# Nanobody variants against Enterococcus faecium mannose-6-phosphate isomerase

Target sequence: MKARADLRRKPRHVKYFPGCSRELLCRCKYFETERICVNKGFSFSVLESSFQVLMCTEGIGGIETPTLTKVLRFNKGDTIFIPAGMGRCHIIGDATLLKIRC

Starting nanobody, numbered sequentially along the chain: QVQLVESGGGLVQAGASLRLSCAASGSTDDFLFAIMGWYRQAPGKQRELVAAIDVGRGTTNYADSVKGRFTISRDRAKNMVYLQMNSLKPEDTAVYYCNFKSRLIDSDENSWGQGTQVTVSS

Predicted structure:
């Protein structure tokens, strides 16, 4: 195996949606990691099967959940743990996130 | 703290259009997490909601009396909220106020502008 180049490295596959873009970075037996670039909004569901973690790597944003009556702000360097079964969550902001689930 | 400055009011004839602008300054990071709205108060009447927008989501809400005639919008990059008022009627005559209400869990900000007069003659 050549150490100089990894020819098996797959190209980036970014999907574009209204208000965000999503890119699967890694999927293994235990984890799935996505990069999400939010410029307006992004919605997702946190089901009973798994919790999810959001890590903000750039910018600022806020999260709305069914249990919060107000927006929880986050910025670069923040990590948010979302328990399994939280339901429908919505991200607003101008931020780059890593979303991890099992 | 957010400061709000309204502009665009004036005297017009019934059937005309006006566009109000509200410029937000100060804590610009908070703009994204606000509900902003236009309220109006005619002489002898209570202040009433005209239109509101969730700046982050873009969802809107209108009083029944203005639906189909007025459109609220925002420009997130410029920290602006606008009210396009079409088919104006004499009963739209009022002072129009911009409002900023924070949606952040750790804020109770609720700020008002100075108001701009809109007068619609018949």
């Amino acid at each position: 195996m050549k150490a100089r180049a990894d020819l098996r490295r797959k190209p980036r596959h970014v999907k574009y949606f209204p208000g965000c873009s999503r890119e699967l970075l890694c999927r293994c037996k235990y984890f799935e990691t996505e990069r999400i670039c939010v410029n307006k909004g992004f919605s997702f569901s946190v089901l009973e099967s798994s919790f999810q973690v959001l890590m903000c790597t750039e910018g600022i944003g806020g999260i709305e959940t069914p249990t919060l009556t107000k927006v929880l702000r986050f910025n670069k360097g923040d990590t948010i743990f979302i328990p399994a079964g939280m339901g429908r969550c919505h991200i607003i902001g101008d931020a780059t996130l890593l979303k991890i689930r099992c | 703290q957010v400061q709000l400055v309204e502009s665009g009011g004036g005297l017009v004839q019934a059937g005309a259009s006006l566009r109000l602008s509200c410029a937000a300054s100060g804590s610009t990071d908070d703009f994204l997490f606000a509900i902003m709205g236009w309220y109006r108060q005619a002489p002898g009447k209570q202040r009433e909601l005209v239109a509101a927008i969730d700046v982050g989501r873009g969802t809107t809400n209108y009083a029944d009396s203005v639906k189909g005639r007025f459109t609220i919008s925002r420009d997130r990059a410029k920290n602006m909220v606008y009210l396009q008022m079409n088919s104006l009627k004499p009963e739209d005559t009022a002072v129009y106020y911009c409002n900023f209400k924070s949606r952040l869990i750790d804020s109770d900000e609720n700020s008002w502008g100075q108001g701009t007069q809109v007068t619609v003659s018949s």

All structures and effects on binding described here are computed predictions, not measurements.

## CDR1 and CDR2

Introduced into the starting binder, Asp30Tyr/Arg57His is a predicted improvement for binding. In CDR1, Tyr30 trades a salt bridge with target Arg73 for packing against that residue and target Ile60, while binder Asp106 takes over the salt bridge. In CDR2, His57 hydrogen-bonds to target Glu64 in place of a salt bridge and still rests against target His90. A close approach of like charges between binder Asp54 and target Glu64 also disappears. Neither replacement can be credited alone, and both enter the reference, the design on which the next variant is built and judged.

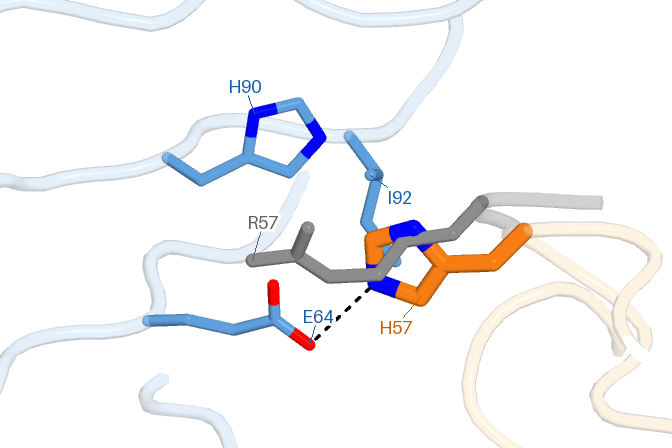
Arg57His beside target Glu64, His90 and Ile92, with the old side chain gray, the new one orange and target residues blue. In every panel, a dashed line is a polar contact in that particular model; the text follows the consensus of the predictions, so the two can differ.

## CDR3 along the target strand

The predicted effect of Leu104Phe/Ile105Asp on binding is strongly detrimental. In the reference, binder Leu104 lies against target Val71 and Arg73, and binder Ile105 against target Leu68, Lys70, Val71 and Leu72. The variant cannot be placed reliably on the target. A charge among largely nonpolar neighbors is a plausible cause, although the bulkier phenylalanine may contribute.

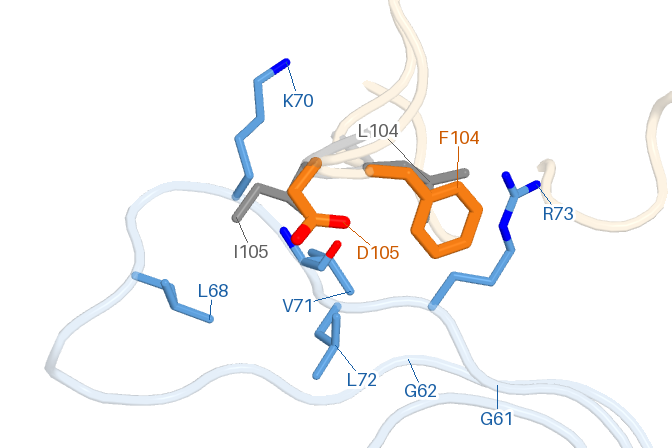
Leu104Phe/Ile105Asp near target Leu68 and Lys70 through Arg73.

Modeling suggests that, with Asp106Ser, the binder loses affinity for the target. The salt bridge to target Arg73 is gone, and the short, neutral serine finds no lasting partner. The negative charge therefore appears useful, and the reference keeps Asp106.

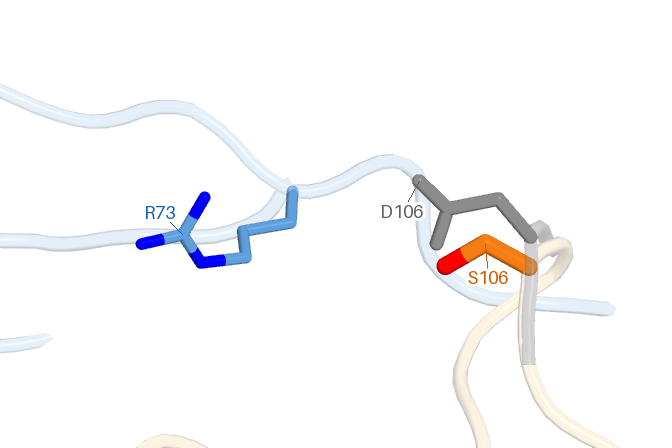
Asp106Ser beside target Arg73.

## CDR1 on the nonpolar surface

Introduced into the reference, Phe33Val improves predicted binding. The phenylalanine spans target Gly61, Gly62, Val71 and Ile92, whereas valine meets only Val71. Elsewhere, binder Tyr30 gains a hydrogen bond to the backbone of target Phe74, and binder Leu104 loses contact with target Val71. The smaller side chain may let CDR1 settle more favorably despite covering less surface. Val33 is carried forward.

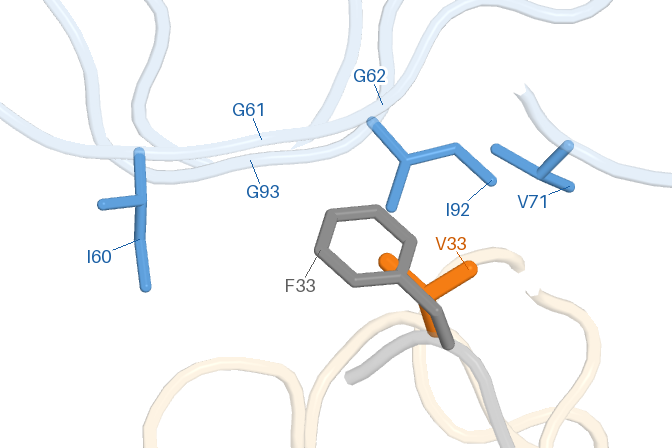
Phe33Val among target Gly61, Gly62, Val71 and Ile92.

The computed effect of Tyr30Gly on binding is severely detrimental. Glycine has neither the ring that lies against target Ile60 and Arg73 nor a side chain to hydrogen-bond with the backbone of target Phe74, and no dependable complex emerges. Added loop flexibility may compound these losses.

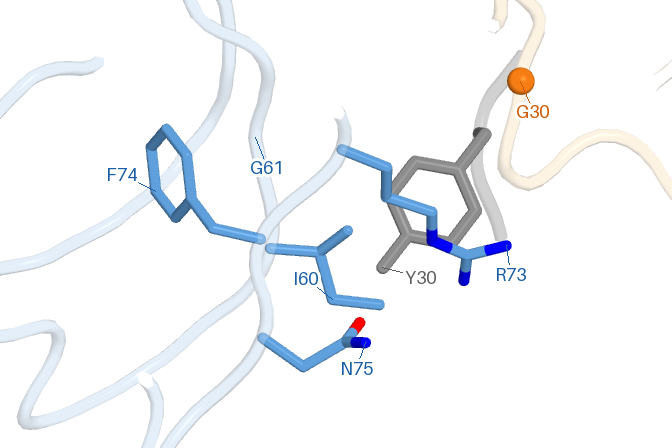
Tyr30Gly with target Ile60, Arg73 and Phe74.

## CDR3 near target Lys70 and Arg73

Modeling suggests that Ser102Arg costs the binder much of its affinity. The serine only grazes target Lys70, so lost contacts do not explain why the variant has no well-defined binding position. A long, positive side chain might crowd the loop or be repelled by target Lys70 and Arg73.

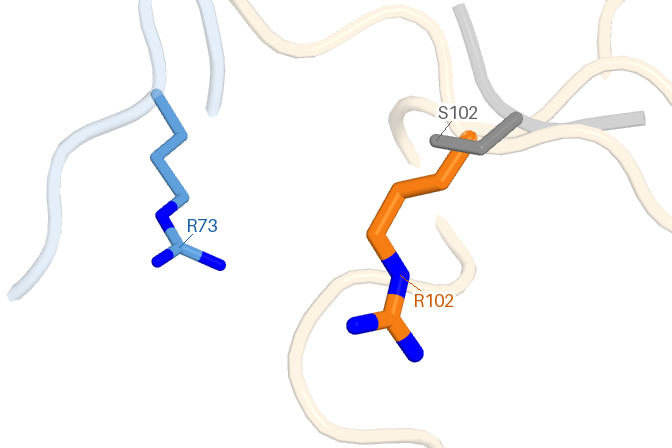
Ser102Arg shown with target Arg73.

In the same loop, Ser107Val is a major setback for predicted binding. Serine makes glancing contact with target Lys70 and Arg73, and valine brushes only Arg73. So small a difference does not account for the size of the loss, and the reference retains Ser107.

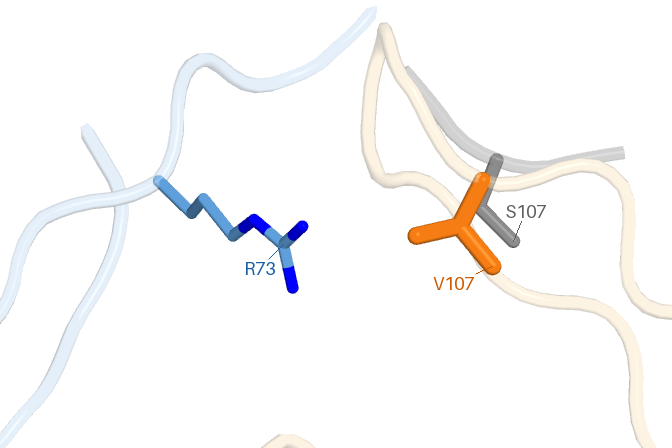
Ser107Val near target Arg73.

The modeled effect of Ile105Val on binding is unfavorable. Valine preserves the backbone-to-backbone hydrogen bond with target Val71 and the packing against target Lys70, Val71 and Leu72. One carbon smaller, it no longer reaches target Leu68, which probably explains the decline.

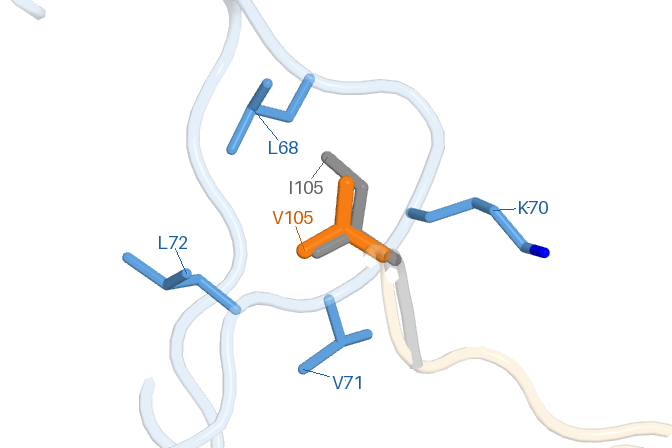
Ile105Val with target Leu68, Lys70, Val71 and Leu72.

With Ile105Tyr, the binder is predicted to lose affinity. The backbone hydrogen bond to target Val71 again survives, but packing is reduced to target Lys70 alone. Since both a smaller and a larger side chain give up contacts, the site appears to suit the shape of isoleucine, which stays in the reference.

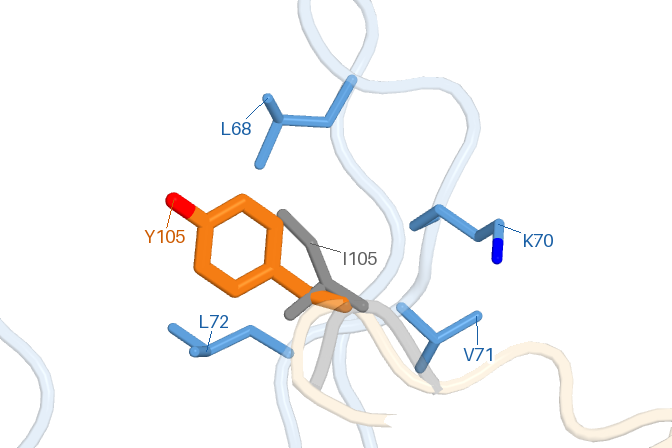
Ile105Tyr with target Leu68, Lys70, Val71 and Leu72.

## The surface around target Arg73 and Ile60

Introduced together, Tyr30Asp/Asp106Gly is a large setback for computed binding. The pair removes the CDR1 ring that covers target Ile60 and Arg73 along with the CDR3 salt bridge to that arginine, leaving the binder's placement uncertain. Binder Asp30 pairs with target Arg73 in the starting design, but restoring it here apparently cannot make up for both losses. The share of each replacement is unresolved.

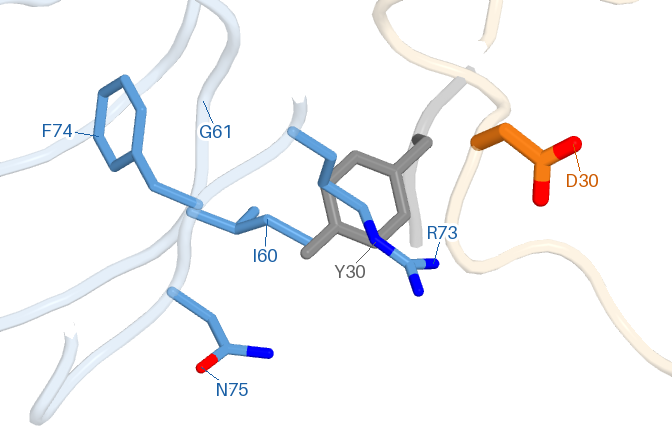
Tyr30Asp near target Ile60, Arg73 and Phe74.

The predicted effect of Leu32Met on binding is favorable. At this CDR1 position, methionine keeps the leucine's contacts with target Ile92 and Gly93 and adds target Ile60. Its longer, flexible chain probably follows this nonpolar surface more closely. In the binder's framework, Arg76 also gains a hydrogen bond to the backbone of target Lys40. Met32 joins the reference.

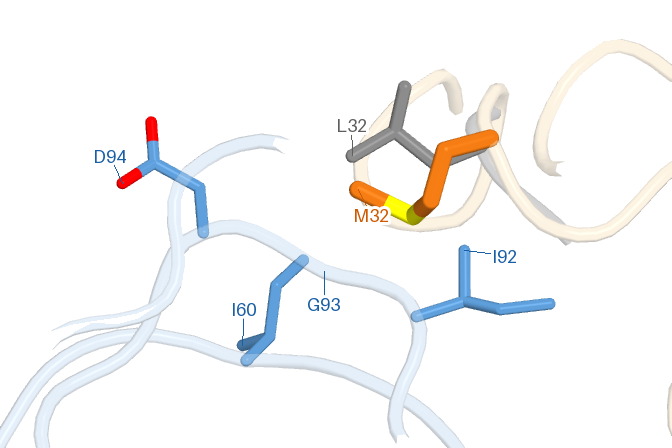
Leu32Met among target Ile60, Ile92 and Gly93.

## Contacts with target Glu64, Val71 and Arg73

Modeling indicates that, with Asp106Tyr, the binder's affinity falls sharply. The CDR3 aspartate both rests against target Arg73 and forms a salt bridge with it, whereas the variant yields no trustworthy complex. As with serine, the charge is lost, and the bulk of the ring may explain the heavier penalty.

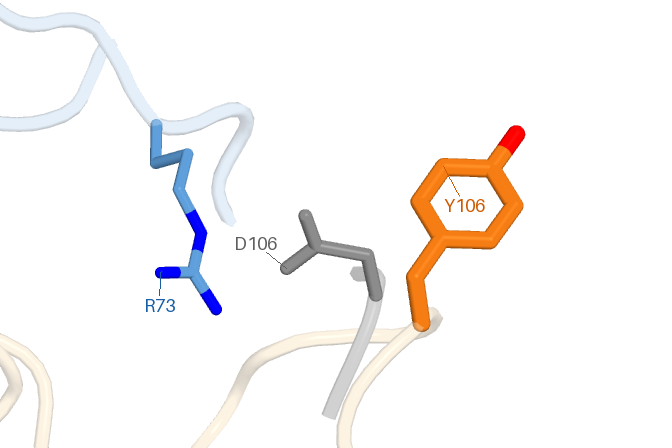
Asp106Tyr beside target Arg73, with the variant overlaid on the earlier design's pose.

Introduced into CDR3, Arg103Thr is a severe setback for predicted binding. The arginine forms a salt bridge with target Glu64 and engages target Val71 through packing and a backbone hydrogen bond. Threonine is short and uncharged, so the variant's lack of a reliable placement probably reflects the loss of this anchor.

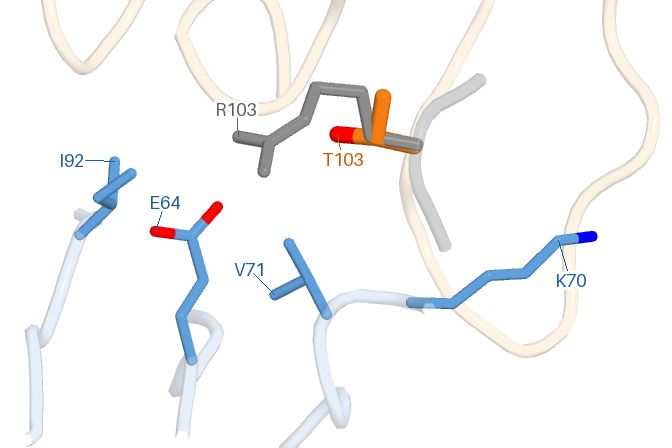
Arg103Thr with target Glu64, Lys70, Val71 and Ile92.

The expected effect of Leu104Ala/Ser107Asp on binding is detrimental. Binder Ala104 still touches target Arg73, Asp107 adds a salt bridge to it, and binder Val33 gains contact with target Ile92. However, the binder loses the packing of Tyr30 against target Gly61, that of Asp106 against target Arg73, and the hydrogen bond from Arg76 to target Lys40. The extra salt bridge seems insufficient to offset these changes and the smaller side chain at 104, although the two replacements cannot be judged separately.

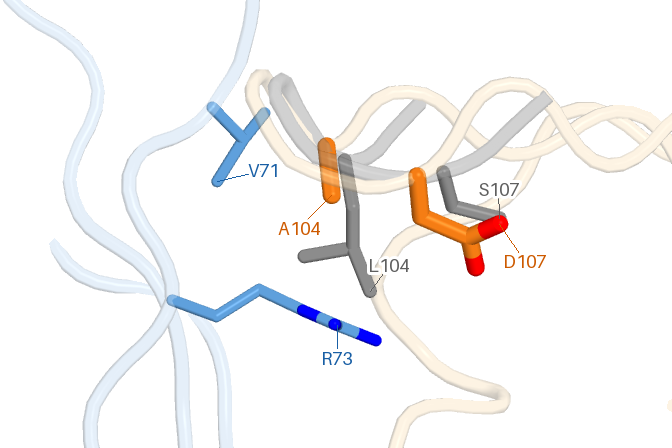
Leu104Ala/Ser107Asp near target Val71 and Arg73.

Modeling suggests that, with Leu104Asn, the binder loses a great deal of affinity. Leucine lies against target Arg73 in the reference, and the variant has no clear binding position. Because asparagine is similar in size but polar, nonpolar character probably matters here.

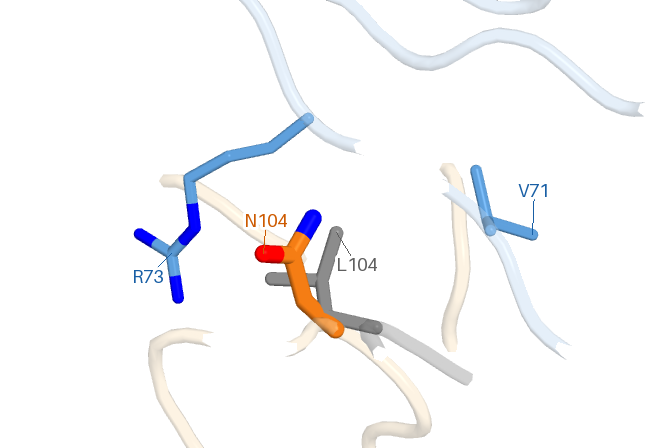
Leu104Asn near target Val71 and Arg73, with the variant superimposed on the earlier design's pose.

Introduced into the reference, Val33Phe/Leu104Tyr is a large setback for modeled binding. Aromatic rings replace the CDR1 valine touching target Val71 and the CDR3 leucine touching target Arg73, and the complex becomes uncertain. Earlier designs accommodate Phe33, though less favorably than valine, so Tyr104 or crowding between the rings may add to the loss. Neither replacement is kept.

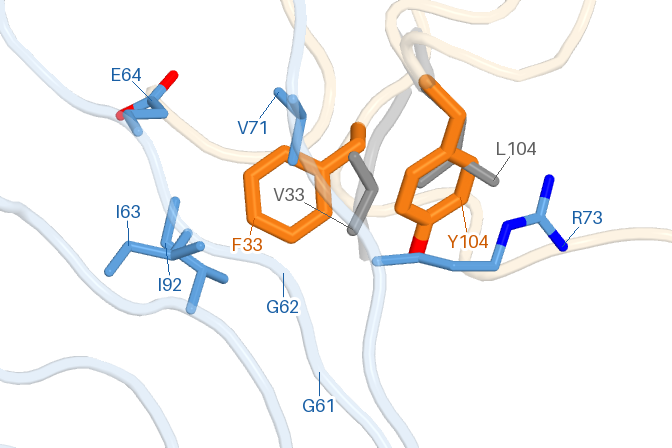
Val33Phe/Leu104Tyr among target Gly61, Gly62, Val71, Arg73 and Ile92.

## The assembled interface

The best design carries Asp30Tyr/Leu32Met/Phe33Val/Arg57His. Its interface is modeled with confidence, and its predicted binding is far better than that of the starting nanobody.

Final sequence: QVQLVESGGGLVQAGASLRLSCAASGSTDYFMVAIMGWYRQAPGKQRELVAAIDVGHGTTNYADSVKGRFTISRDRAKNMVYLQMNSLKPEDTAVYYCNFKSRLIDSDENSWGQGTQVTVSS

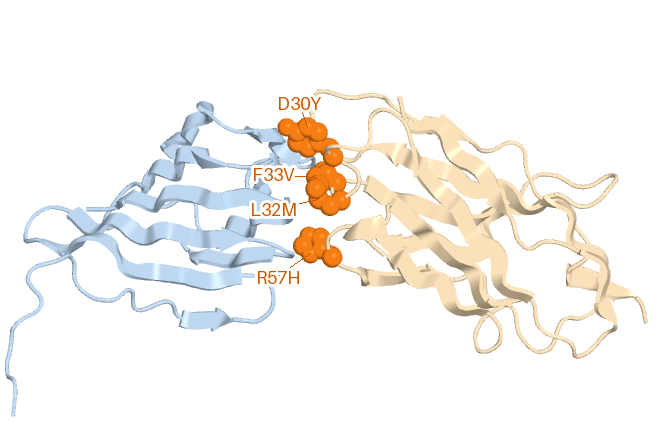
The whole final complex, with the target pale blue, the binder pale orange and side chains that differ from the start as orange spheres.

The predictions favor a binder whose CDR3 pairs with the target strand at Val71 through the backbones of binder positions 103 and 105. That loop does best with arginine at 103 for target Glu64, aspartate at 106 for target Arg73, and medium-sized aliphatic side chains between them: leucine at 104 and isoleucine at 105. Serine is preferred to arginine at binder position 102 and to valine at 107, despite making little contact.

In CDR1, the predictions favor tyrosine at 30 for packing and hydrogen bonding, a flexible methionine at 32 reaching target Ile60 and Ile92, and a compact valine at 33. Histidine at binder position 57 fits against target Glu64 and His90, although its benefit is seen only together with Tyr30. The changes to avoid are removing either CDR3 charge, stripping the ring from position 30, making 104 polar, and shortening 105 or placing an aromatic ring at 33 or 105.